Designing a nanobody against a viral tail protein

Target, a tail protein from a viral metagenome (possibly a single domain of it): MRDECMPSDEQSASAAILAADGWFHGITVITDGANAVTVDIYDNASAASGTKLIPTATITTSATDRIQTINPPKRIRVKNGIYASITCAGTVGYMVYHET

Starting nanobody: QVQLVESGGGLVQAGGSLRLACIASGRTSDIPLMAWFRQAPGKEREFVAAINWNSDVTYYGESVKGRFTISRDNAKNTVYLQMNRLKPEDTAVYFCAAAVDGITGLRQSRKWDFWGQGTQVTVSS

In silico complex, binder last:
């Protein structure tokens, strides 16, 4: 039962995105315009640990440049799930693109 | 599961400097964030500085920006707070904190998982 790439729900904090095997396609982040955002994505169903899917990313921002997408060149297979670990001083929104 | 121990506090004259250290022990491999908070008598715990362990991205409270520097030494599982140009208003108990996950709104003390017992810093005029 495989679908095309699907977005997660919109998220505002670290979250479990997928609790099954599948594929990671990317992440889009919208900042608050003032605070940089650090992103880690893990092959994990429930916790910010284990194999990272991308290098730790820091998204810098300004009031007029608030959105960034990170995608790998090809989808990345995950064995356990997808966990997004997000750090910032302020607020953030993001969606993760995945496939089951 | 994680223990944090602060050191380096003491009495210093205004304009002076101190360096605080926080040594982490226990299950430290899963700690992406460490921070310093402070609490003066009769006040709420105030964010001072934080560092992302993986990226070395740092965060500062507005009252200390330009005067305090947070840094880390991976080999010693230690985070430092270099405090320069100290003012009497910096007098507080300084607490080390750590988190097991990324935090949004990291200036809020309730977001942090582990805390040390604190070290007193007193700045005399």
């Amino acid at each position: 039962m495989r679908d095309e790439c699907m977005p997660s729900d919109e998220q505002s904090a670290s979250a479990a995105i997928l609790a099954a095997d599948g594929w990671f396609h990317g992440i889009t982040v919208i900042t608050d315009g003032a605070n940089a955002v650090t992103v880690d994505i893990y092959d994990n169903a429930s916790a910010a640990s284990g194999t990272k899917l991308i290098p730790t990313a820091t998204i810098t921002t300004s009031a007029t440049d608030r959105i960034q997408t990170i995608n790998p060149p090809k989808r990345i297979r995950v064995k356990n799930g997808i966990y997004a670990s997000i750090t910032c001083a302020g607020t953030v929104g993001y969606m993760v693109y995945h496939e089951t | 599961q994680v223990q944090l121990v602060e050191s380096g506090g003491g009495l210093v004259q205004a304009g002076g400097s101190l360096r605080l250290a926080c040594i982490a022990s226990g299950r430290t491999s899963d700690i992406p964030l460490m921070a310093w908070f402070r609490q003066a008598p009769g006040k709420e715990r105030e964010f001072v500085a934080a560092i992302n362990w993986n990226s070395d991205v740092t965060y500062y409270g507005e009252s200390v920006k330009g005067r305090f520097t947070i840094s880390r030494d991976n080999a010693k599982n230690t985070v430092y707070l270099q405090m320069n140009r100290l003012k009497p208003e910096d007098t507080a108990v300084y607490f080390c904190a750590a988190a097991v996950d990324g935090i949004t709104g990291l200036r809020q003390s309730r977001k942090w998982d582990f805390w040390g017992q604190g070290t007193q810093v007193t700045v005399s005029s």

The site centers on a target strand that includes Tyr83, Ser85, Ile86 and Thr87 and continues into a loop at Cys88 to Gly90. Nearby lie the target's Ser12 to Ser14 loop and strands carrying Thr38, Asp40, Tyr42 and Thr58. The nanobody's CDR3 runs along the central strand, with its Asp101 hydrogen bonding to the target's Ser14, Tyr83 and Ser85. Both chains are numbered sequentially, not by an antibody scheme.

All structures and binding effects here are computed, and none has been measured. Each mutant is compared with the baseline, the best design up to that point.

1. Q: Ile103 in CDR3 forms backbone hydrogen bonds with the target's Ile86, Thr87 and Cys88. What does Ile103Val do? A: It is predicted to weaken binding, and the baseline stays. Valine keeps those bonds, but the binder's neighboring Thr104 loses contact with the target's Val92. The larger isoleucine may help hold the loop in position.

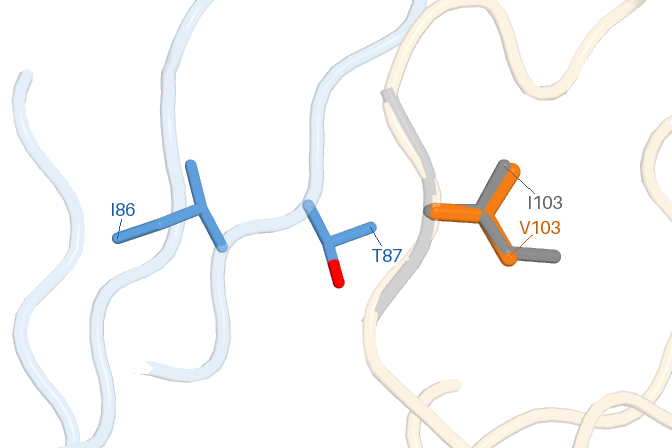
Ile103Val beside the target's Ile86 and Thr87, with the old side chain in gray, the new one in orange and target residues in blue. These views use one predicted model apiece and draw its polar contacts as dashes; the discussion ignores those that don't recur across predictions.

2. Q: Tyr59 in CDR2 only grazes the target's Thr38, Thr87 and Ala89. How does Tyr59Trp fare? A: It comes out level in the prediction and is not kept. Tryptophan rests against the target's Thr87, so the larger ring seems to fit without offering a net gain.

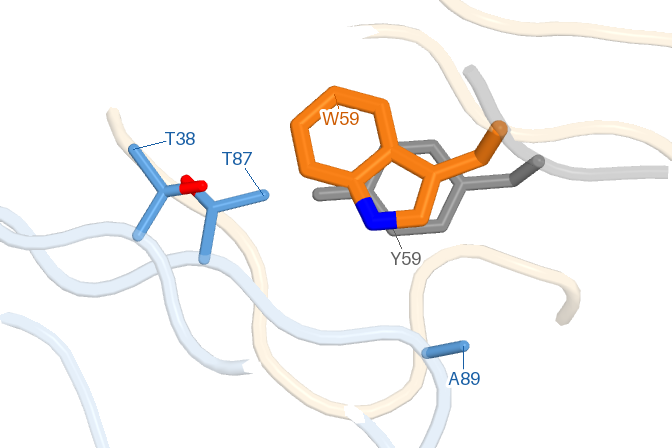
Tyr59Trp with the target's Thr38, Thr87 and Ala89.

3. Q: Arg107 in CDR3 lies in light contact with the target's Asn35 and Ala89. What follows from Arg107Met? A: The change is predicted to be tolerated, with no advantage, so arginine stays. Methionine leans on the target's Ala89, which suggests that a long uncharged side chain serves about as well here as a positive one.

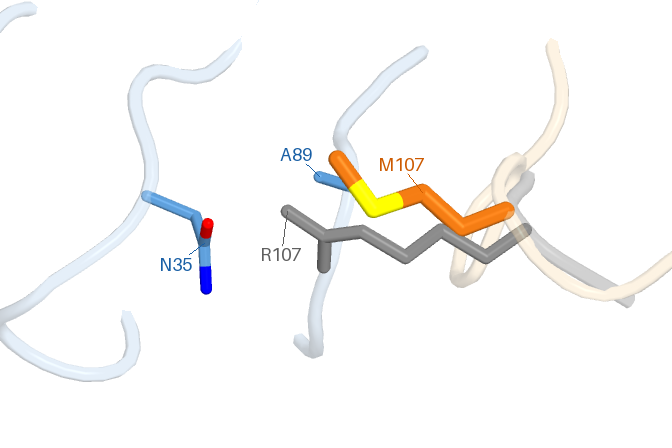
Arg107Met with the target's Asn35 and Ala89.

4. Q: Gly102 in CDR3 hydrogen bonds through its backbone to the target's Ser14 and Ser85. What happens with Gly102Leu? A: This mutant is expected to be a far weaker binder and is dropped. It has no reliably modelled position on the target, so its contacts cannot be read. Glycine probably lets the loop approach more closely than a leucine side chain allows.

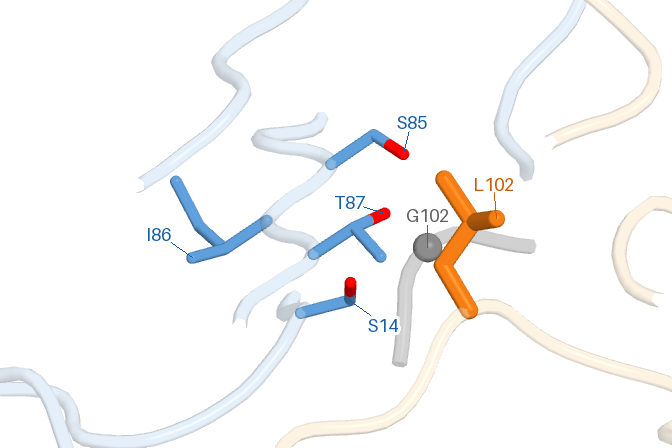
Gly102Leu with the target's Ser14, Ser85, Ile86 and Thr87.

5. Q: Pro32 in CDR1 makes no lasting contact with the target. What is the effect of Pro32Tyr? A: It comes out ahead in the prediction and becomes the baseline. Tyrosine hydrogen bonds to the target's Asp40 and Ser85, and lies against both of them and Tyr42. A ring tipped with a hydroxyl likely suits this patch because it can cover aromatic surface while pairing with polar groups.

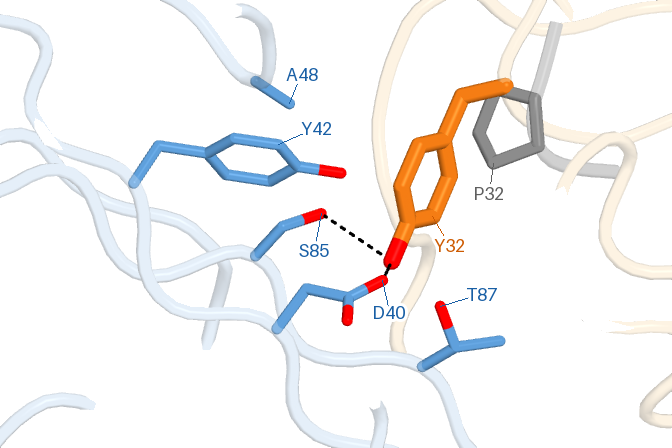
Pro32Tyr with the target's Asp40, Tyr42, Ala48, Ser85 and Thr87.

6. Q: Thr104 in CDR3 hydrogen bonds to the backbone of the target's Ser12 and nestles against its Ile86, Cys88 and Val92. How does Thr104Asn compare? A: It is predicted to be very damaging and is set aside. Asparagine bonds to the backbone of the target's Ser12 and Val92 and touches them and Thr91, while the binder's Arg107 gains a bond to the target's Asn35. However, packing against the target's Ile86 and Cys88 disappears. The added hydrogen bonds apparently cannot replace threonine's fit against these nonpolar residues.

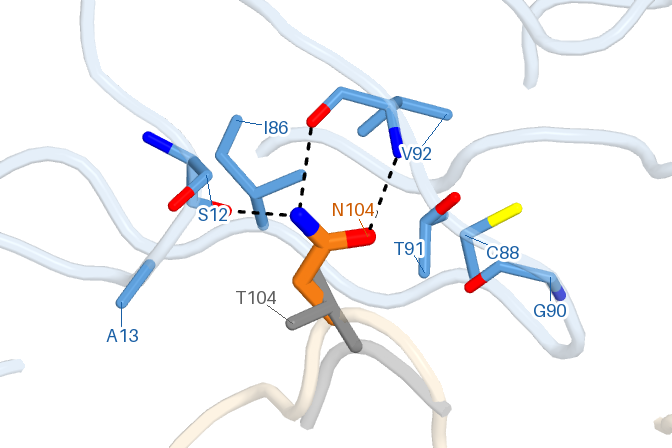
Thr104Asn with the target's Ser12, Ala13, Ile86, Cys88, Gly90, Thr91 and Val92.

7. Q: The backbone of the binder's Gly102 bonds to the target's Ser14 and Ser85. What about Gly102Pro? A: It falls far behind in the prediction, and glycine stays. No dependable bound arrangement emerges. Proline adds bulk, restricts the backbone and lacks an amide hydrogen, any of which could upset a close approach to the target.

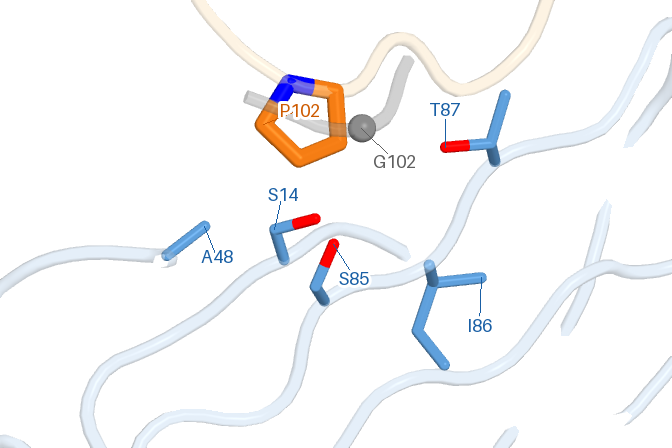
Gly102Pro with the target's Ser14, Ala48, Ser85, Ile86 and Thr87.

8. Q: Asn52 in CDR2 brushes the target's Thr38 and Asp40. Where does Asn52Leu land? A: It is predicted to strengthen binding and joins Tyr32 in the baseline. Leucine still makes only light contact, now also with the target's Thr56. Elsewhere, the binder's Tyr59 gains a hydrogen bond to the backbone of the target's Thr87, and the binder's Ser55 loses its packing against the target's Thr56. Leucine's own contacts do not explain the gain, which may come from a small shift in CDR2.

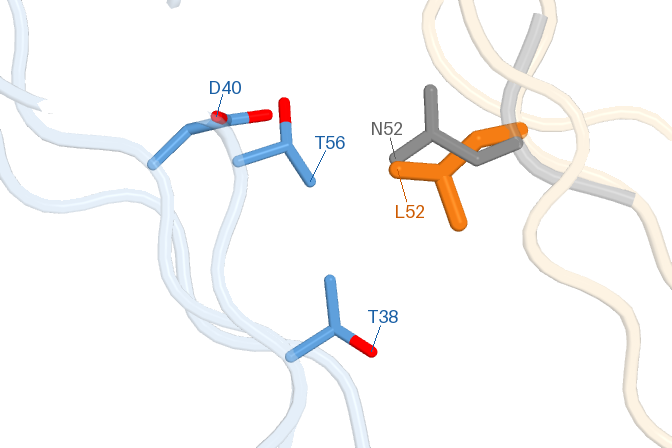
Asn52Leu with the target's Thr38, Asp40 and Thr56.

9. Q: The binder's Gly102 has polar partners in the target's Ser14 and Ser85, and aspartate can accept hydrogen bonds from serines. What does Gly102Asp bring? A: It is predicted to weaken binding greatly and is discarded. Again the nanobody cannot be placed on the target with confidence. With nonpolar, cyclic and charged replacements all faring alike, this position probably needs glycine's small size or backbone freedom.

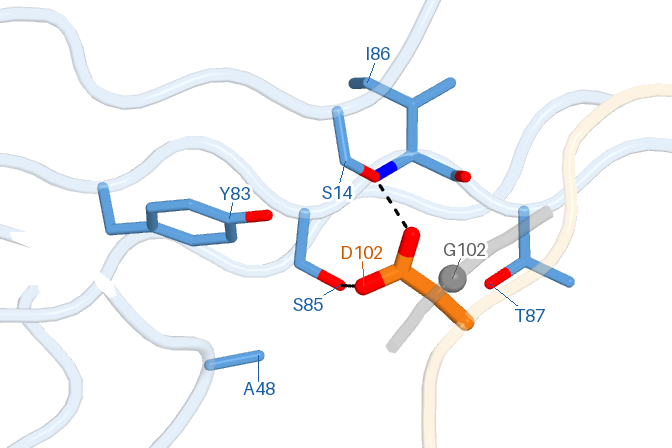
Gly102Asp with the target's Ser14, Ala48, Tyr83, Ser85, Ile86 and Thr87.

10. Q: Leu106 in CDR3 sits against the target's Cys88 and Ala89 and shares a backbone hydrogen bond with Cys88. How does Leu106Phe do? A: It is predicted to be advantageous and is carried forward with Tyr32 and Leu52. Phenylalanine keeps those contacts and extends over the target's Thr87. The binder's Tyr59 and Ile103 lose their bonds to that threonine, and the binder's Thr104 stops packing against the target's Cys88. The broader cover of the ring seems to outweigh these losses.

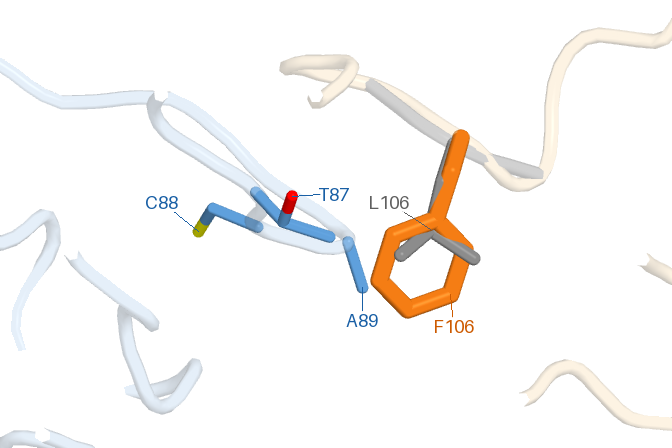
Leu106Phe with the target's Thr87, Cys88 and Ala89.

11. Q: Val57 in CDR2 now just skims the target's Thr38, Thr56 and Thr58. What comes of Val57Ile? A: Predicted binding is essentially unchanged, and valine stays. Isoleucine settles against the target's Thr56, and the binder's Leu52 against the target's Thr38. A little extra packing at this edge of the site appears to count for little.

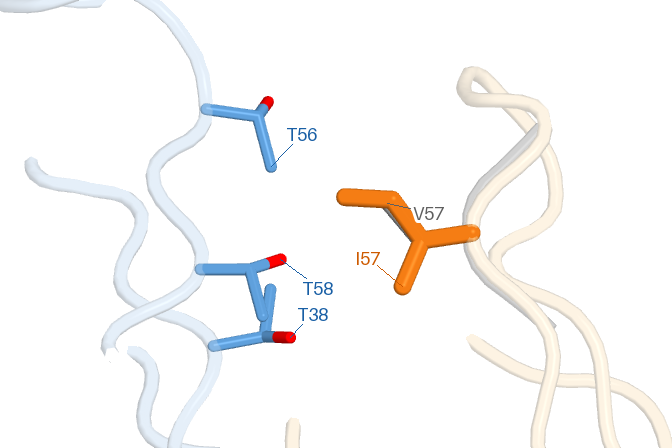
Val57Ile with the target's Thr38, Thr56 and Thr58.

12. Q: In the current baseline, the binder's Tyr32 hydrogen bonds to the target's Asp40 and lies against its Asp40, Tyr42 and Ser85. What is the result of Tyr32Gly? A: The mutant comes out behind in the prediction, so tyrosine remains. Glycine, like the original proline, holds no consistent contact with the target. This suggests that the earlier gain comes from the tyrosine side chain and not simply from removing a stiff proline.

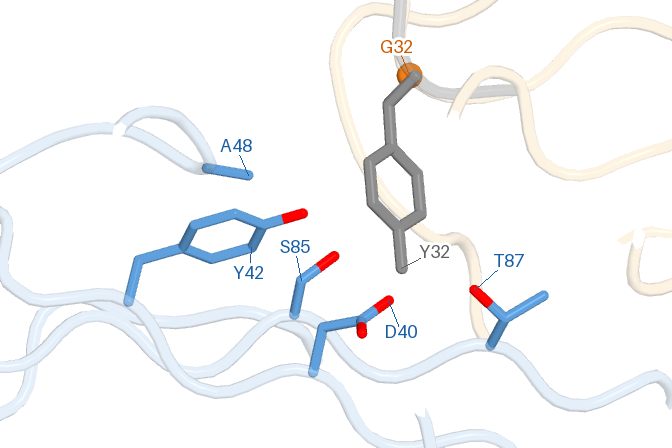
Tyr32Gly with the target's Asp40, Tyr42, Ala48, Ser85 and Thr87.

13. Q: Gly105 in CDR3 pairs its backbone with that of the target's Cys88 and Gly90. How does Gly105Leu turn out? A: It is predicted to be tolerated, though no better, and is not adopted. The backbone bonds persist and leucine meets the target's Gly90 and Thr91, while the binder's Thr104 loses contact with the target's Ile86. Gain and loss may cancel. Unlike the binder's Gly102, this glycine seems to have room for a side chain.

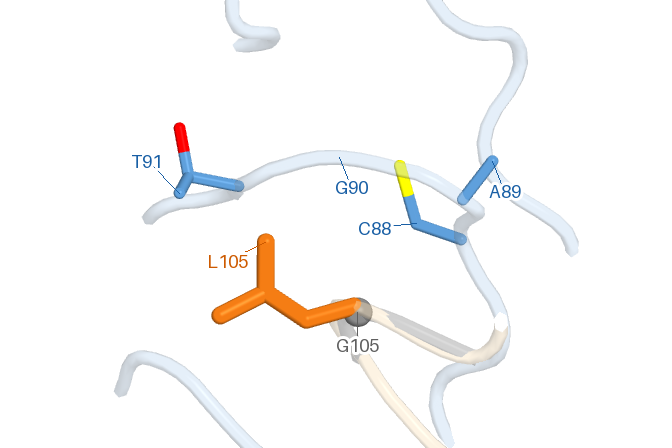
Gly105Leu with the target's Cys88, Ala89, Gly90 and Thr91.

14. Q: With Leu52 and Phe106 in place, the binder's Thr104 bonds to the backbone of the target's Ser12 and touches its Ile86 and Val92. What does Thr104Asn do in this setting? A: It is expected to give a weaker binder, by a smaller margin than before, and threonine stays. Asparagine keeps the Ser12 bond but trades the target's Ile86 and Val92 for Ala13. The binder's Leu52 gains packing against the target's Thr38, but backbone bonds are lost from the binder's Gly102 to the target's Ser14 and from its Gly105 to the target's Gly90. A poor fit here probably disturbs the loop on both sides.

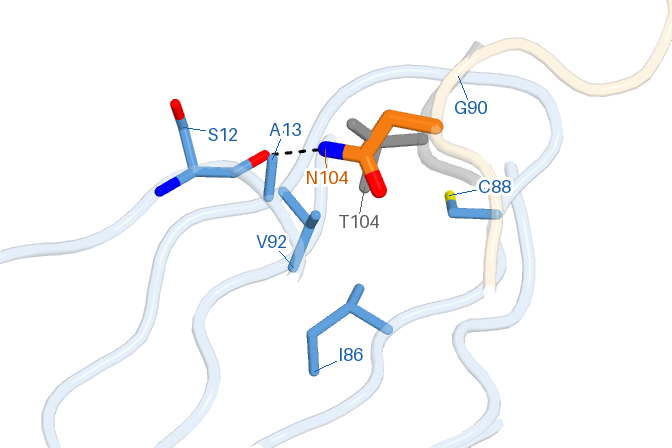
Thr104Asn with the target's Ser12, Ala13, Ile86, Cys88, Gly90 and Val92.

15. Q: The binder's Thr104 combines a bond to the target's Ser12 with packing against its Ile86 and Val92. Tyrosine also has a hydroxyl and a nonpolar surface, so how does Thr104Tyr fare? A: It is predicted to be damaging and is not kept. Tyrosine loses all of those contacts and rests on the target's Ala13. Like asparagine, it gives up the target's Ile86, suggesting that this niche suits threonine's compact, branched shape.

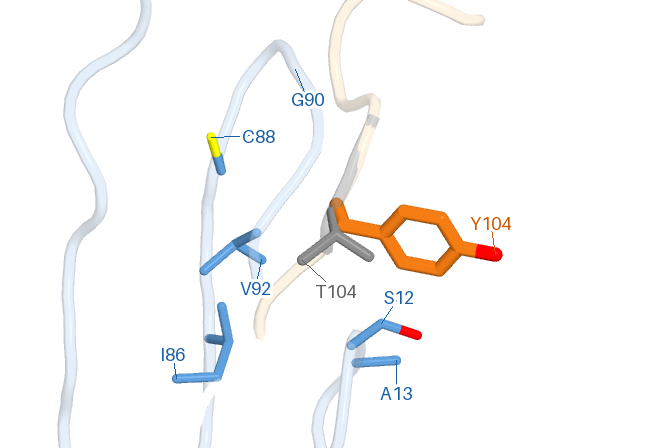
Thr104Tyr with the target's Ser12, Ala13, Ile86, Cys88, Gly90 and Val92.

16. Q: Leu33 in CDR1 leans on the target's Thr87. What does Leu33Ile change? A: The prediction puts it about even with the baseline, and leucine stays. Isoleucine only just reaches that threonine, so the snugness of this contact seems to matter little.

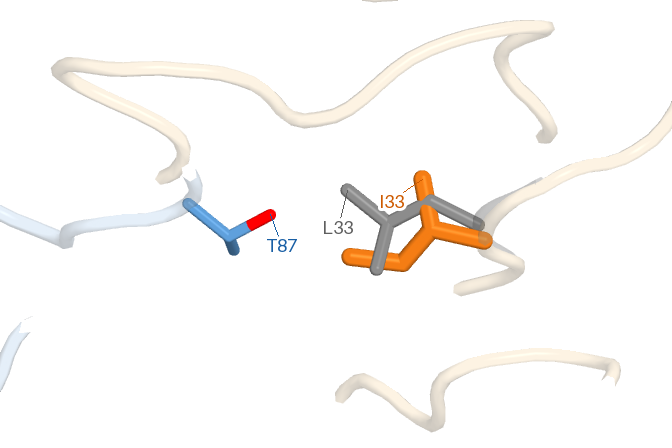
Leu33Ile with the target's Thr87.

The best design overall carries Pro32Tyr, Asn52Leu and Leu106Phe. It is expected to be a much stronger binder than the starting nanobody, and its interface is modelled with confidence.

Final nanobody: QVQLVESGGGLVQAGGSLRLACIASGRTSDIYLMAWFRQAPGKEREFVAAILWNSDVTYYGESVKGRFTISRDNAKNTVYLQMNRLKPEDTAVYFCAAAVDGITGFRQSRKWDFWGQGTQVTVSS

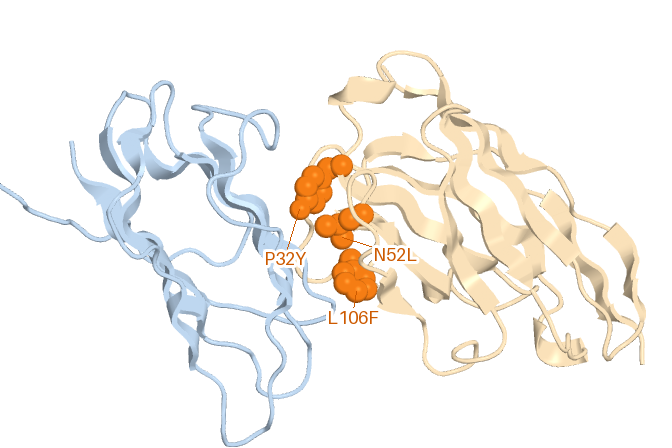
The final complex, with the target in pale blue, the binder in pale orange and the side chains that differ from the start as orange spheres.

For this target, the predictions favor a CDR3 that pairs its backbone with the target's Ile86, Cys88 and Gly90. Within that loop they favor glycine at 102, isoleucine over valine at 103, and threonine at 104, where a small side chain can bond to the target's Ser12 while touching its Ile86 and Val92. The binder's Asp101 keeps its bonds to the target's Ser14, Tyr83 and Ser85, although no mutant tests it.

Around this core, the predictions favor tyrosine at binder position 32 to reach the target's Asp40, Tyr42 and Ser85, and phenylalanine at 106 to cover the target's Thr87 to Ala89. They also prefer leucine to asparagine at 52, for less clear reasons. Binder positions 33, 57, 59, 105 and 107 accept the replacements tried, without predicted benefit. The changes to avoid, by these predictions, are adding a side chain at 102, shortening 103, putting a larger amide or ring at 104, and removing the ring at 32.